# Designing a minibinder against 7,8-dihydroneopterin aldolase

The target is 7,8-dihydroneopterin aldolase from Bacteroidota: MVIELNNLRFYSFHGCLEEESVIGGHYTVDVKIFTDLDKQKIKDELSETVDYCDIFEAVKKEMAIRSKLIEHAAQRIAGSLLSINEKITDVEVCVTKISPPMNGDVGSVSVRLRASRSV

The starting design is a 94-residue minibinder: QVLRAPREEPKSYRDLQVLLLRALVALYKQLNLDSTQLQYPRSIKFKSDKYDELEAEVNIGGETKRVTLYKKGDKYFLEIEDEDGEKEIYEIIN

A model of the two together, with the target as the first chain:
């Protein structure tokens, strides 16, 4: 079973430019939470799943911590998500930066990574 | 009106965007704003291949304003147009 939170909107202060640390920037985050919940019948109870609010709060916490590289922010988010609930086997995190300063007319840039629980 | 922002001649789209960001930081400080009153541009449109003009949408004071960074002669300007079409023009100086 995959739980997705899509288009999570943040105003954060990531980036290598000093100006970005002062003004901030527009970001979105997409997450996929991989679980084995569908291998067995689940009861209609919150304890049987991974709470979407806990997923959101983990992402929010990490996006509030400035990183120069959005790759680093994505790694922190993935690590945080793997720790919130033992039912999570894998995560996929995509951090998107809107209108990045680049040598081109670029609408956005995204970093996508997948991380697995170390066992 | 003037904005004191370090200015090197832009030689790329990135350089022009950085000049925009420096001008916005200067405006931010000069008007004593915070991140709820002036935000990073949501969109940027380059108006020439000579790295001398861009247009952006910037939230200032809760209103989305059209901001134009352009060169005229040897000088750079930041023009801010509100929803009513009223304009403020700043010269960018070192």
């Amino acid at each position: 079973m995959v739980i997705e939170l899509n288009n999570l909107r943040f105003y954060s202060f990531h980036g290598c430019l000093e100006e970005e640390s002062v003004i901030g920037g527009h970001y979105t985050v997409d997450v996929k939470i991989f679980t084995d919940l569908d291998k067995q019948k689940i009861k209609d109870e919150l304890s049987e799943t991974v709470d979407y609010c806990d997923i959101f709060e983990a992402v929010k916490k990490e996006m509030a911590i400035r990183s120069k590289l959005i790759e680093h922010a994505a790694q922190r988010i993935a690590g945080s998500l793997l720790s919130i609930n033992e039912k999570i086997t894998d995560v996929e995190v995509c951090v998107t930066k809107i209108s990045p300063p680049m040598n081109g007319d670029v609408g956005s840039v995204s970093v996508r990574l997948r991380a697995s629980r170390s066992v | 009106q003037v904005l004191r922002a370090p200015r090197e001649e832009p030689k790329s789209y990135r350089d022009l965007q950085v000049l925009l960001l420096r001008a916005l930081v200067a405006l931010y400080k000069q008007l004593n704003l915070d991140s709820t009153q002036l935000q990073y541009p949501r969109s940027i449109k380059f108006k020439s291949d000579k790295y001398d003009e861009l247009e952006a949408e910037v939230n200032i004071g809760g209103e989305t304003k059209r901001v134009t960074l352009y060169k005229k002669g040897d000088k750079y300007f930041l023009e801010i147009e509100d929803e009513d079409g009223e304009k403020e023009i700043y010269e960018i100086i070192n």

Every structure and outcome here comes from computer prediction, with nothing measured in an assay.

## 1. How does F46N change binding?

It leaves predicted binding about where it was. F46, in a binder loop, rests against the target's D105, and the smaller, polar asparagine makes no steady contact. The binder's R14 also loses its backbone hydrogen bond with target M102, while its S35 gains contact with target Y11. The starting design tolerates this exchange and remains the parent, the design to beat.

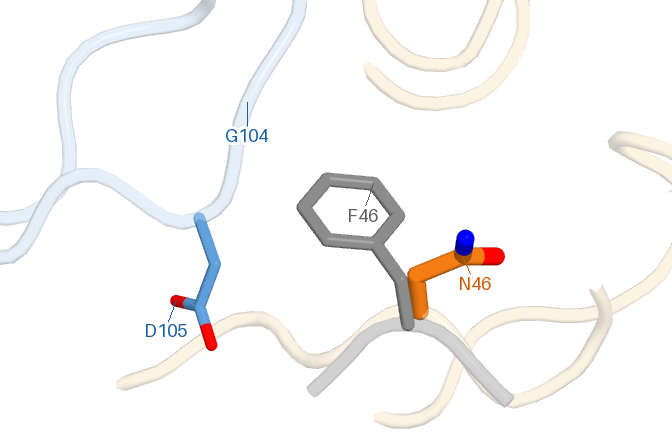
F46N near target G104 and D105, with the old side chain in gray, the new one in orange and target residues in blue. In every panel, a dashed line is a polar contact in that particular model; the text goes by what most predictions agree on, which may be fewer bonds.

## 2. Does binding rise after L21H?

No, it is predicted to fall. L21, on the binder's first helix, lies against target E19. Histidine keeps that contact and also reaches target P101, while the binder's Y40 shifts from target G24 to I23. The added contact does not pay off, perhaps because a polar ring suits this spot less well than a greasy side chain.

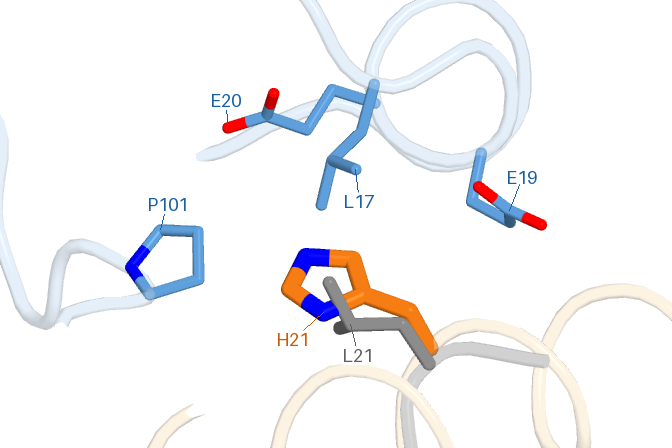
L21H with target L17, E19, E20 and P101.

## 3. Q17R: tighter, looser or the same?

About the same, by prediction. Q17, also on the first helix, touches target P101. Arginine preserves this and donates hydrogen bonds to the target backbone at S99, P100 and G104. Nearby, though, the binder's R14 trades its snug fit against P101 and its backbone bond with M102 for a hydrogen bond to P101's backbone. Gains and losses may cancel.

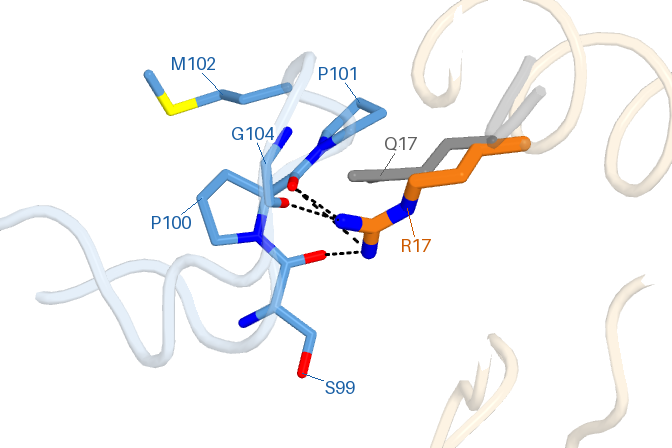
Q17R beside the target loop residues S99, P100, P101, M102 and G104.

## 4. What does R42S do to binding?

Very little, in the model. The binder's loop residue R42 leans on target H26 and hydrogen-bonds to it, and its backbone bonds to target S99. Serine only grazes this area, so the arginine's contacts appear dispensable in this parent.

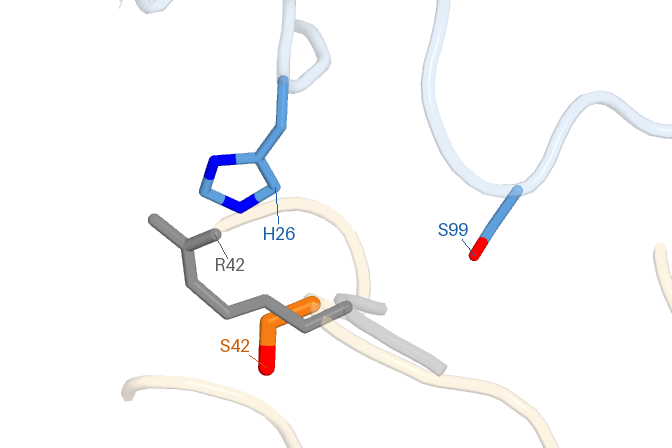
R42S next to target H26 and S99.

## 5. Is binding stronger with Y13L?

Yes, predicted binding rises. Y13, at the start of the binder's first helix, touches target G104 and makes a backbone hydrogen bond to N103. Leucine keeps the G104 contact without that bond, and the binder's neighboring S12 now meets N103. A smaller, more flexible side chain may let this end of the helix settle against the target loop. This variant becomes the parent.

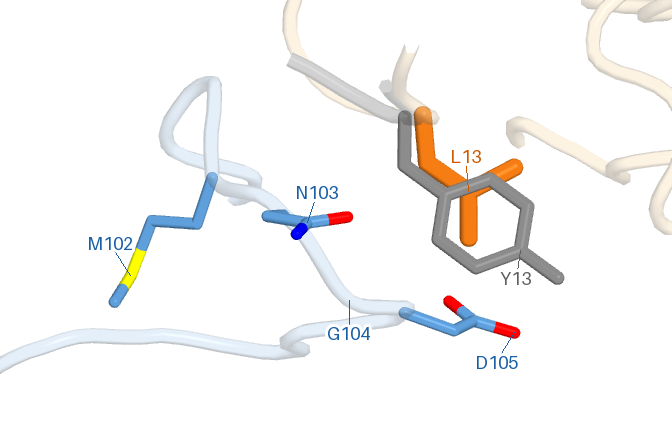
Y13L with target M102, N103, G104 and D105.

## 6. Do L21I and I44P together tighten binding, loosen it or neither?

Neither, according to the prediction. Isoleucine at binder position 21 leaves target E19 for the nonpolar L17 and P101. In the binder's loop, proline settles against target S99, which I44 only brushed. The binder's Q17 also switches its hydrogen bond from the backbone of target S99 to that of M102. The pair rearranges contacts without a clear gain, and neither change is kept.

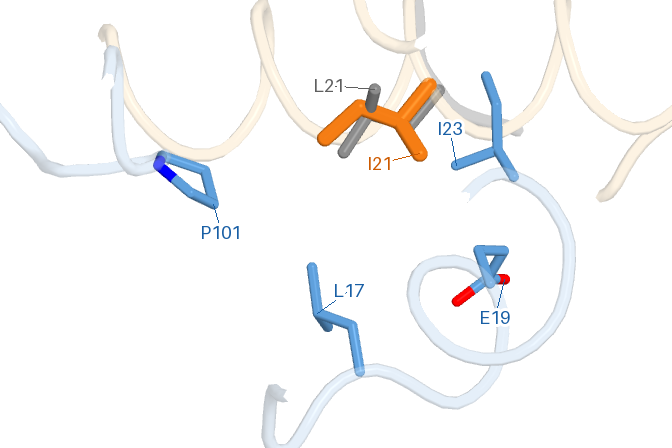
L21I with target L17, E19, I23 and P101.

## 7. How do L21R and R42S affect binding?

They erode predicted binding sharply. The variant has no reliable docked arrangement, so nothing can be said about what replaces the parent's contacts from L21 to target E19 and from R42 to target H26. R42S was harmless in the starting design, which casts suspicion on the long, charged arginine at 21, but L21R is not tested alone.

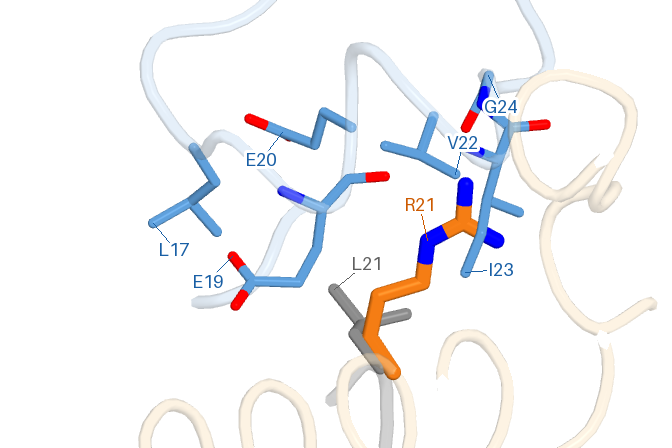
L21R near target L17, E19, E20, V22, I23 and G24, with the variant laid onto the parent's pose.

## 8. Does binding rise when Q17R joins Y13L?

No, the model has it falling. In this parent, Q17 already hydrogen-bonds to the backbone of target S99. Arginine adds bonds to P100 and G104, but the binder's S12, L13 and R14 lose their close fit against target N103, G104 and P101, respectively. A change that was neutral earlier now seems to undo the seating that came with Y13L.

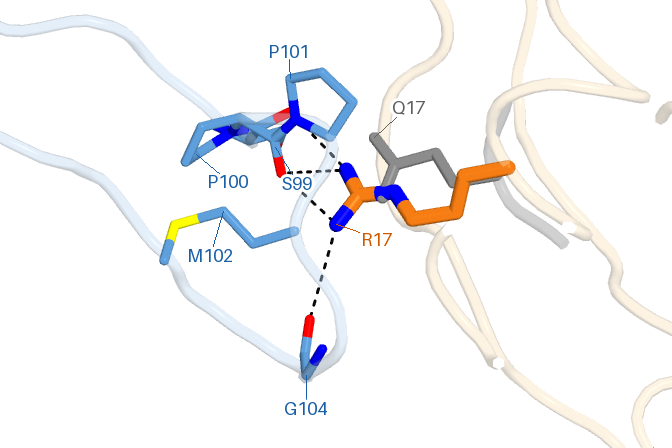
Q17R with target S99, P100, P101, M102 and G104.

## 9. What is the verdict on Y28L?

Predicted binding is tighter. Y28, farther along the binder's first helix, touches target V22, whereas leucine has no steady target contact. Meanwhile, the binder's Y40 comes to rest against target Y11. Removing the bulky ring may help the binder's loop sit better, though the contacts alone do not establish this. Y28L joins Y13L in the parent.

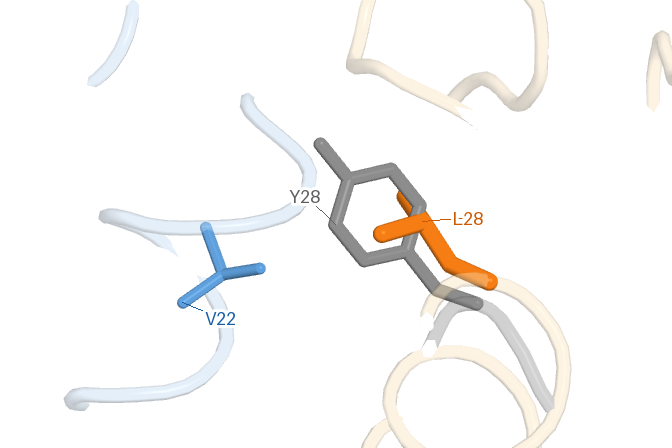
Y28L beside target V22.

## 10. How does F46S change binding?

It weakens predicted binding greatly. Like asparagine earlier, serine gives up the contact with target D105, and the backbone bond between binder R14 and target M102 disappears. This time the binder's Y40 also loses its fit against target Y11 and G24, despite gains elsewhere at I23 and S99. Since F46N was tolerated, losing D105 cannot be the whole explanation; the different parent or the even smaller side chain may matter.

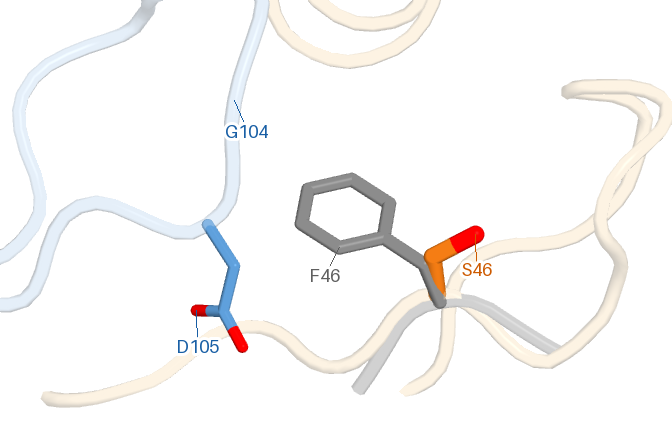
F46S near target G104 and D105.

## 11. Does R14T strengthen binding?

No, computed binding drops steeply. R14, on the binder's first helix, stretches along target P101, M102 and N103 and makes a backbone-to-backbone hydrogen bond with M102. Threonine bonds to the backbone of M102 and N103 through its side chain, but nestles only against M102. Short and branched, it probably cannot cover enough of the loop, and it is also a poorer helix former.

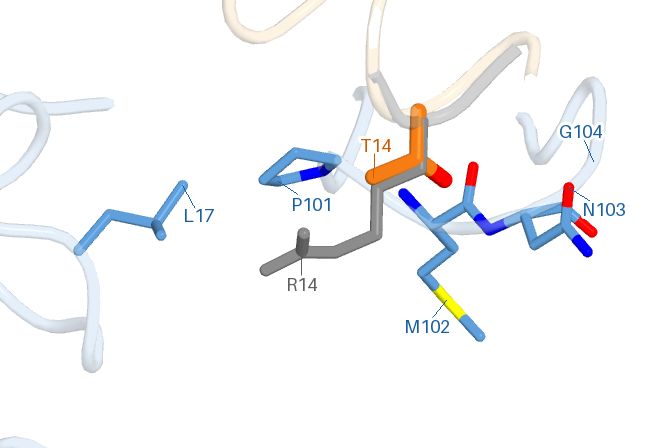
R14T with target L17 and the loop from P101 to G104.

## 12. R14M: tighter, looser or unchanged?

Essentially unchanged in the model. Methionine reproduces the arginine's contacts with target P101, M102 and N103, including the backbone bond. Taken with the threonine result, this suggests that binder position 14 needs reach more than positive charge. The parent keeps its arginine.

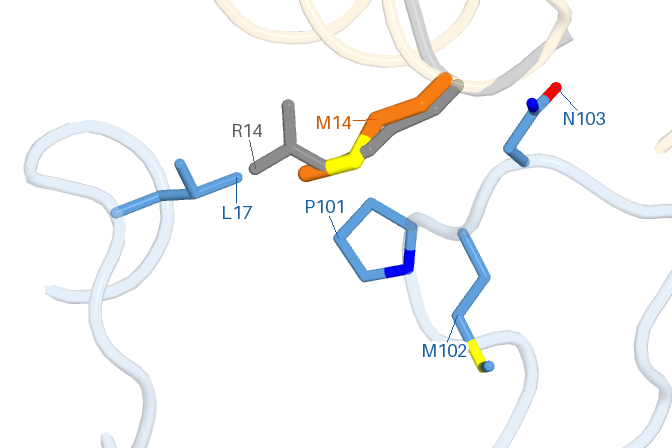
R14M with target L17, P101, M102 and N103.

## 13. What does Q17E do to binding?

It causes a large predicted loss. Glutamate still touches target P101, but the binder's L13 loses target G104, and its R14 loses both P101 and the backbone bond with M102. Glutamine can donate hydrogen bonds to backbone carbonyls, whereas charged glutamate cannot. Its negative charge may therefore unsettle the fit against this loop.

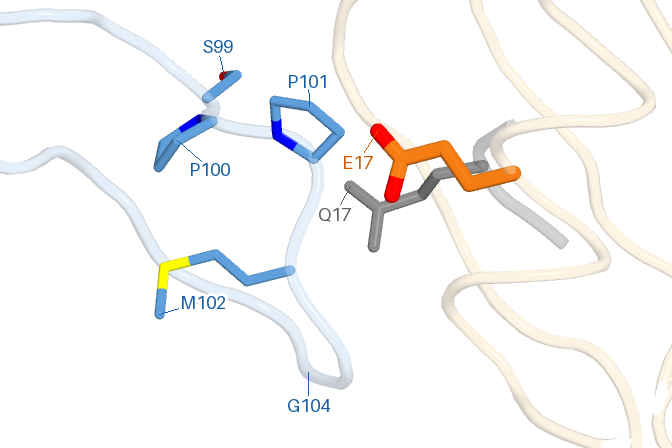
Q17E beside target S99, P100, P101, M102 and G104.

## 14. Does binding go up with V18W?

No, it is predicted to go far down. V18, on the binder's first helix, only skims target L17. Tryptophan presses against L17 and E19 and hydrogen-bonds to E19, while the binder's Y40 loses its close fit with target H26. The large ring may wedge the partners out of their preferred alignment, even as it adds local contacts.

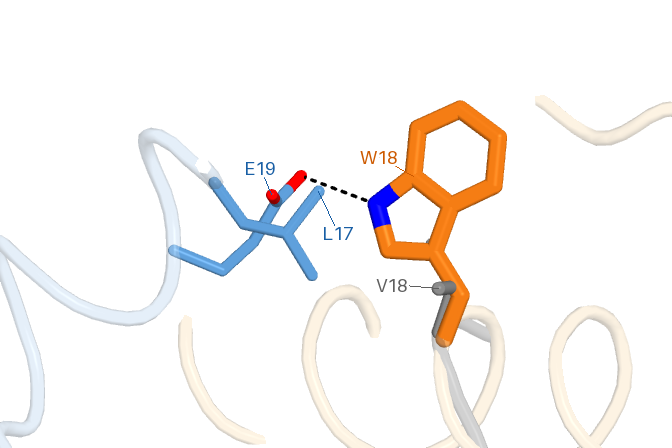
V18W with target L17 and E19.

## 15. Is L13M tighter, looser or the same?

The prediction is about the same. Methionine retains leucine's contact with target G104 and extends to N103. Both side chains are flexible and nonpolar, and they seem to serve equally well at the start of the binder's helix. Leucine stays.

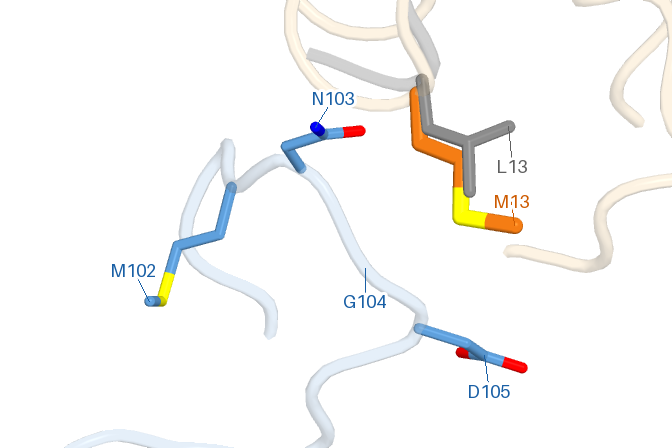
L13M with target M102, N103, G104 and D105.

## 16. How do S12N and R14Y change binding?

They boost predicted binding. Asparagine, in the binder loop just before the first helix, touches target N103 as serine did. Tyrosine preserves the arginine's contacts with target P101, M102 and N103, along with the backbone bond. A broad ring might cover that loop better, but the unchanged contacts do not explain the gain, and neither change can be credited alone. Both enter the parent.

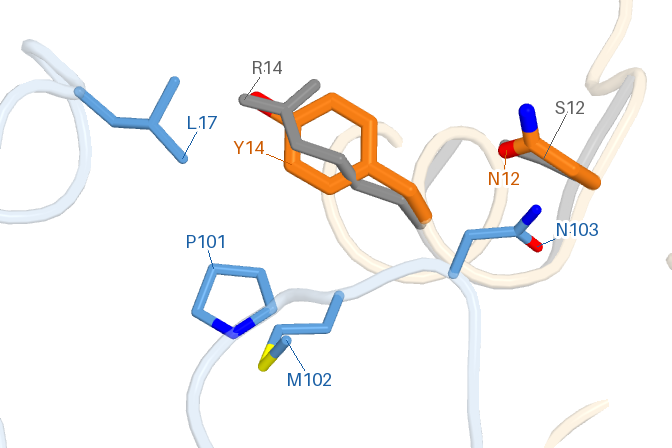
S12N and R14Y with target L17, P101, M102 and N103.

## 17. Does binding rise after L13F and Y40I?

No, it falls a long way in the model. Phenylalanine at binder position 13 keeps target N103 but loses G104. In the binder's loop, Y40 lies across target G24, G25, H26 and S99 and hydrogen-bonds to the S99 backbone. Isoleucine retains the backbone bonds to target Y11 and H26, but its side chain meets only I23 and G25. Losing tyrosine's flat ring and hydroxyl is a plausible cause, though either change could contribute.

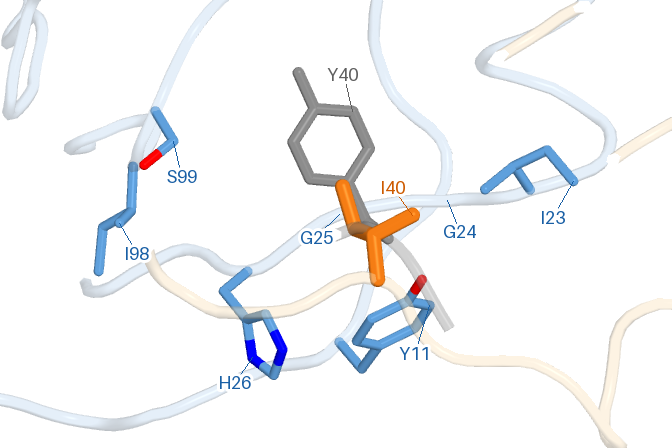
Y40I with target Y11, I23, G24, G25, H26, I98 and S99.

## 18. What is the verdict on S35K with F46Y?

Predicted binding is about the same. Both changes lie in binder loops. Lysine keeps serine's contact with target F13 and adds a hydrogen bond to the backbone of target S21, while tyrosine meets target D105 as phenylalanine did. The binder's L21, L24 and Y40 gain contact with target I23, but Y40 slips away from G24, G25 and H26. These shifts may offset each other, and the parent stands.

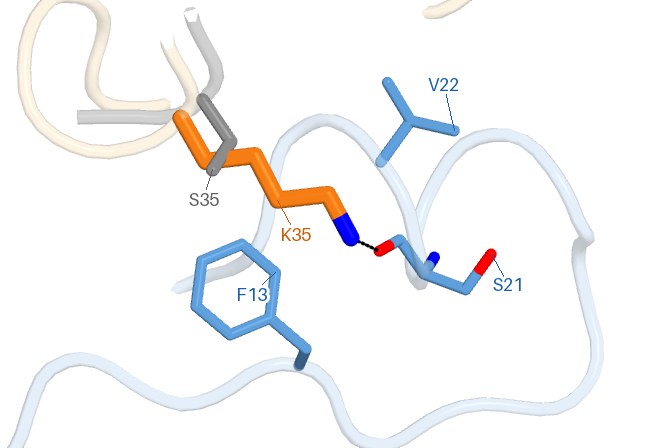
S35K with target F13, S21 and V22.

## 19. How does L13P affect binding?

It erodes predicted binding. Proline still touches target N103 and G104, but the backbone hydrogen bond that L13 makes to N103 in this parent is gone. Proline has no backbone NH to donate, and its rigid ring may constrain the start of the helix. Y13L improved despite losing such a bond, so the bond alone may not account for the drop.

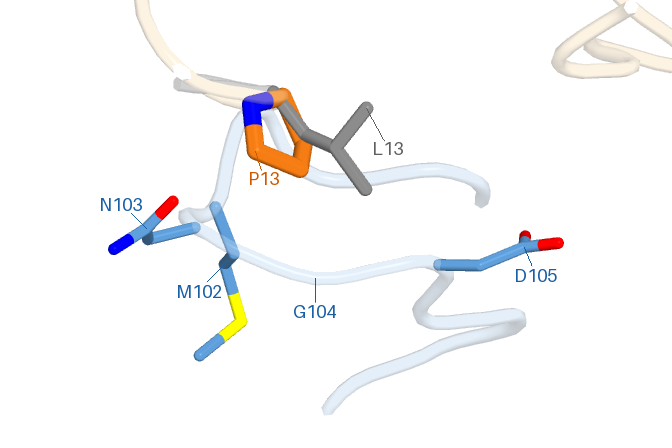
L13P with target M102, N103, G104 and D105.

## What this target wants from a binder

The best design is variant 16, carrying S12N, Y13L, R14Y and Y28L: QVLRAPREEPKNLYDLQVLLLRALVALLKQLNLDSTQLQYPRSIKFKSDKYDELEAEVNIGGETKRVTLYKKGDKYFLEIEDEDGEKEIYEIIN

Its modelled interface is confident, and it is predicted to bind far better than the starting design.

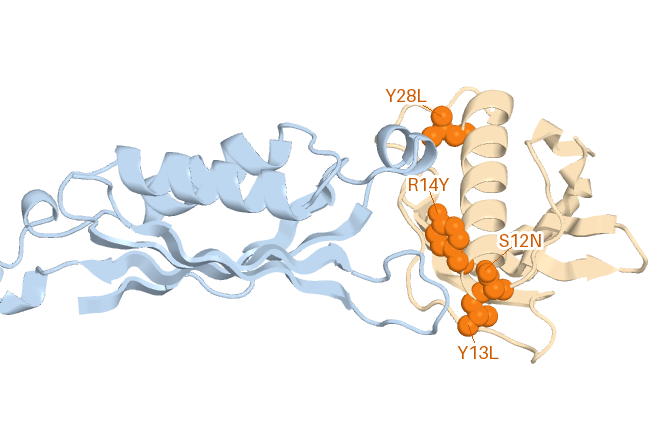
The final complex, with the target in pale blue, the binder in pale orange and side chains that differ from the start as orange spheres.

The predictions favor a close fit between the start of the binder's first helix and the target's loop from P101 to G104. That means leucine or methionine at binder position 13, a long or broad side chain at 14 (tyrosine, paired with N12, in the best design) and glutamine at 17. Farther along, they favor a small residue at 18, an aliphatic one at 21 and leucine over tyrosine at 28. The binder's R22 forms a salt bridge with target E19, and its V25 covers target V22 and I23, though neither position is varied here.

In the binder's loop, the best design keeps Y40 lying over target G24 to H26 and S99, flanked by L38 against target I23 and Q39 against target Y11 and H26. An aromatic ring at 46 looks the safer choice, while R42 is dispensable at least in the starting design.

The predictions disfavor proline at binder position 13, threonine at 14, glutamate or arginine at 17, tryptophan at 18, histidine and possibly arginine at 21, and serine at 46. Above all, they favor keeping both the helix and the loop well seated over adding contacts at any one spot.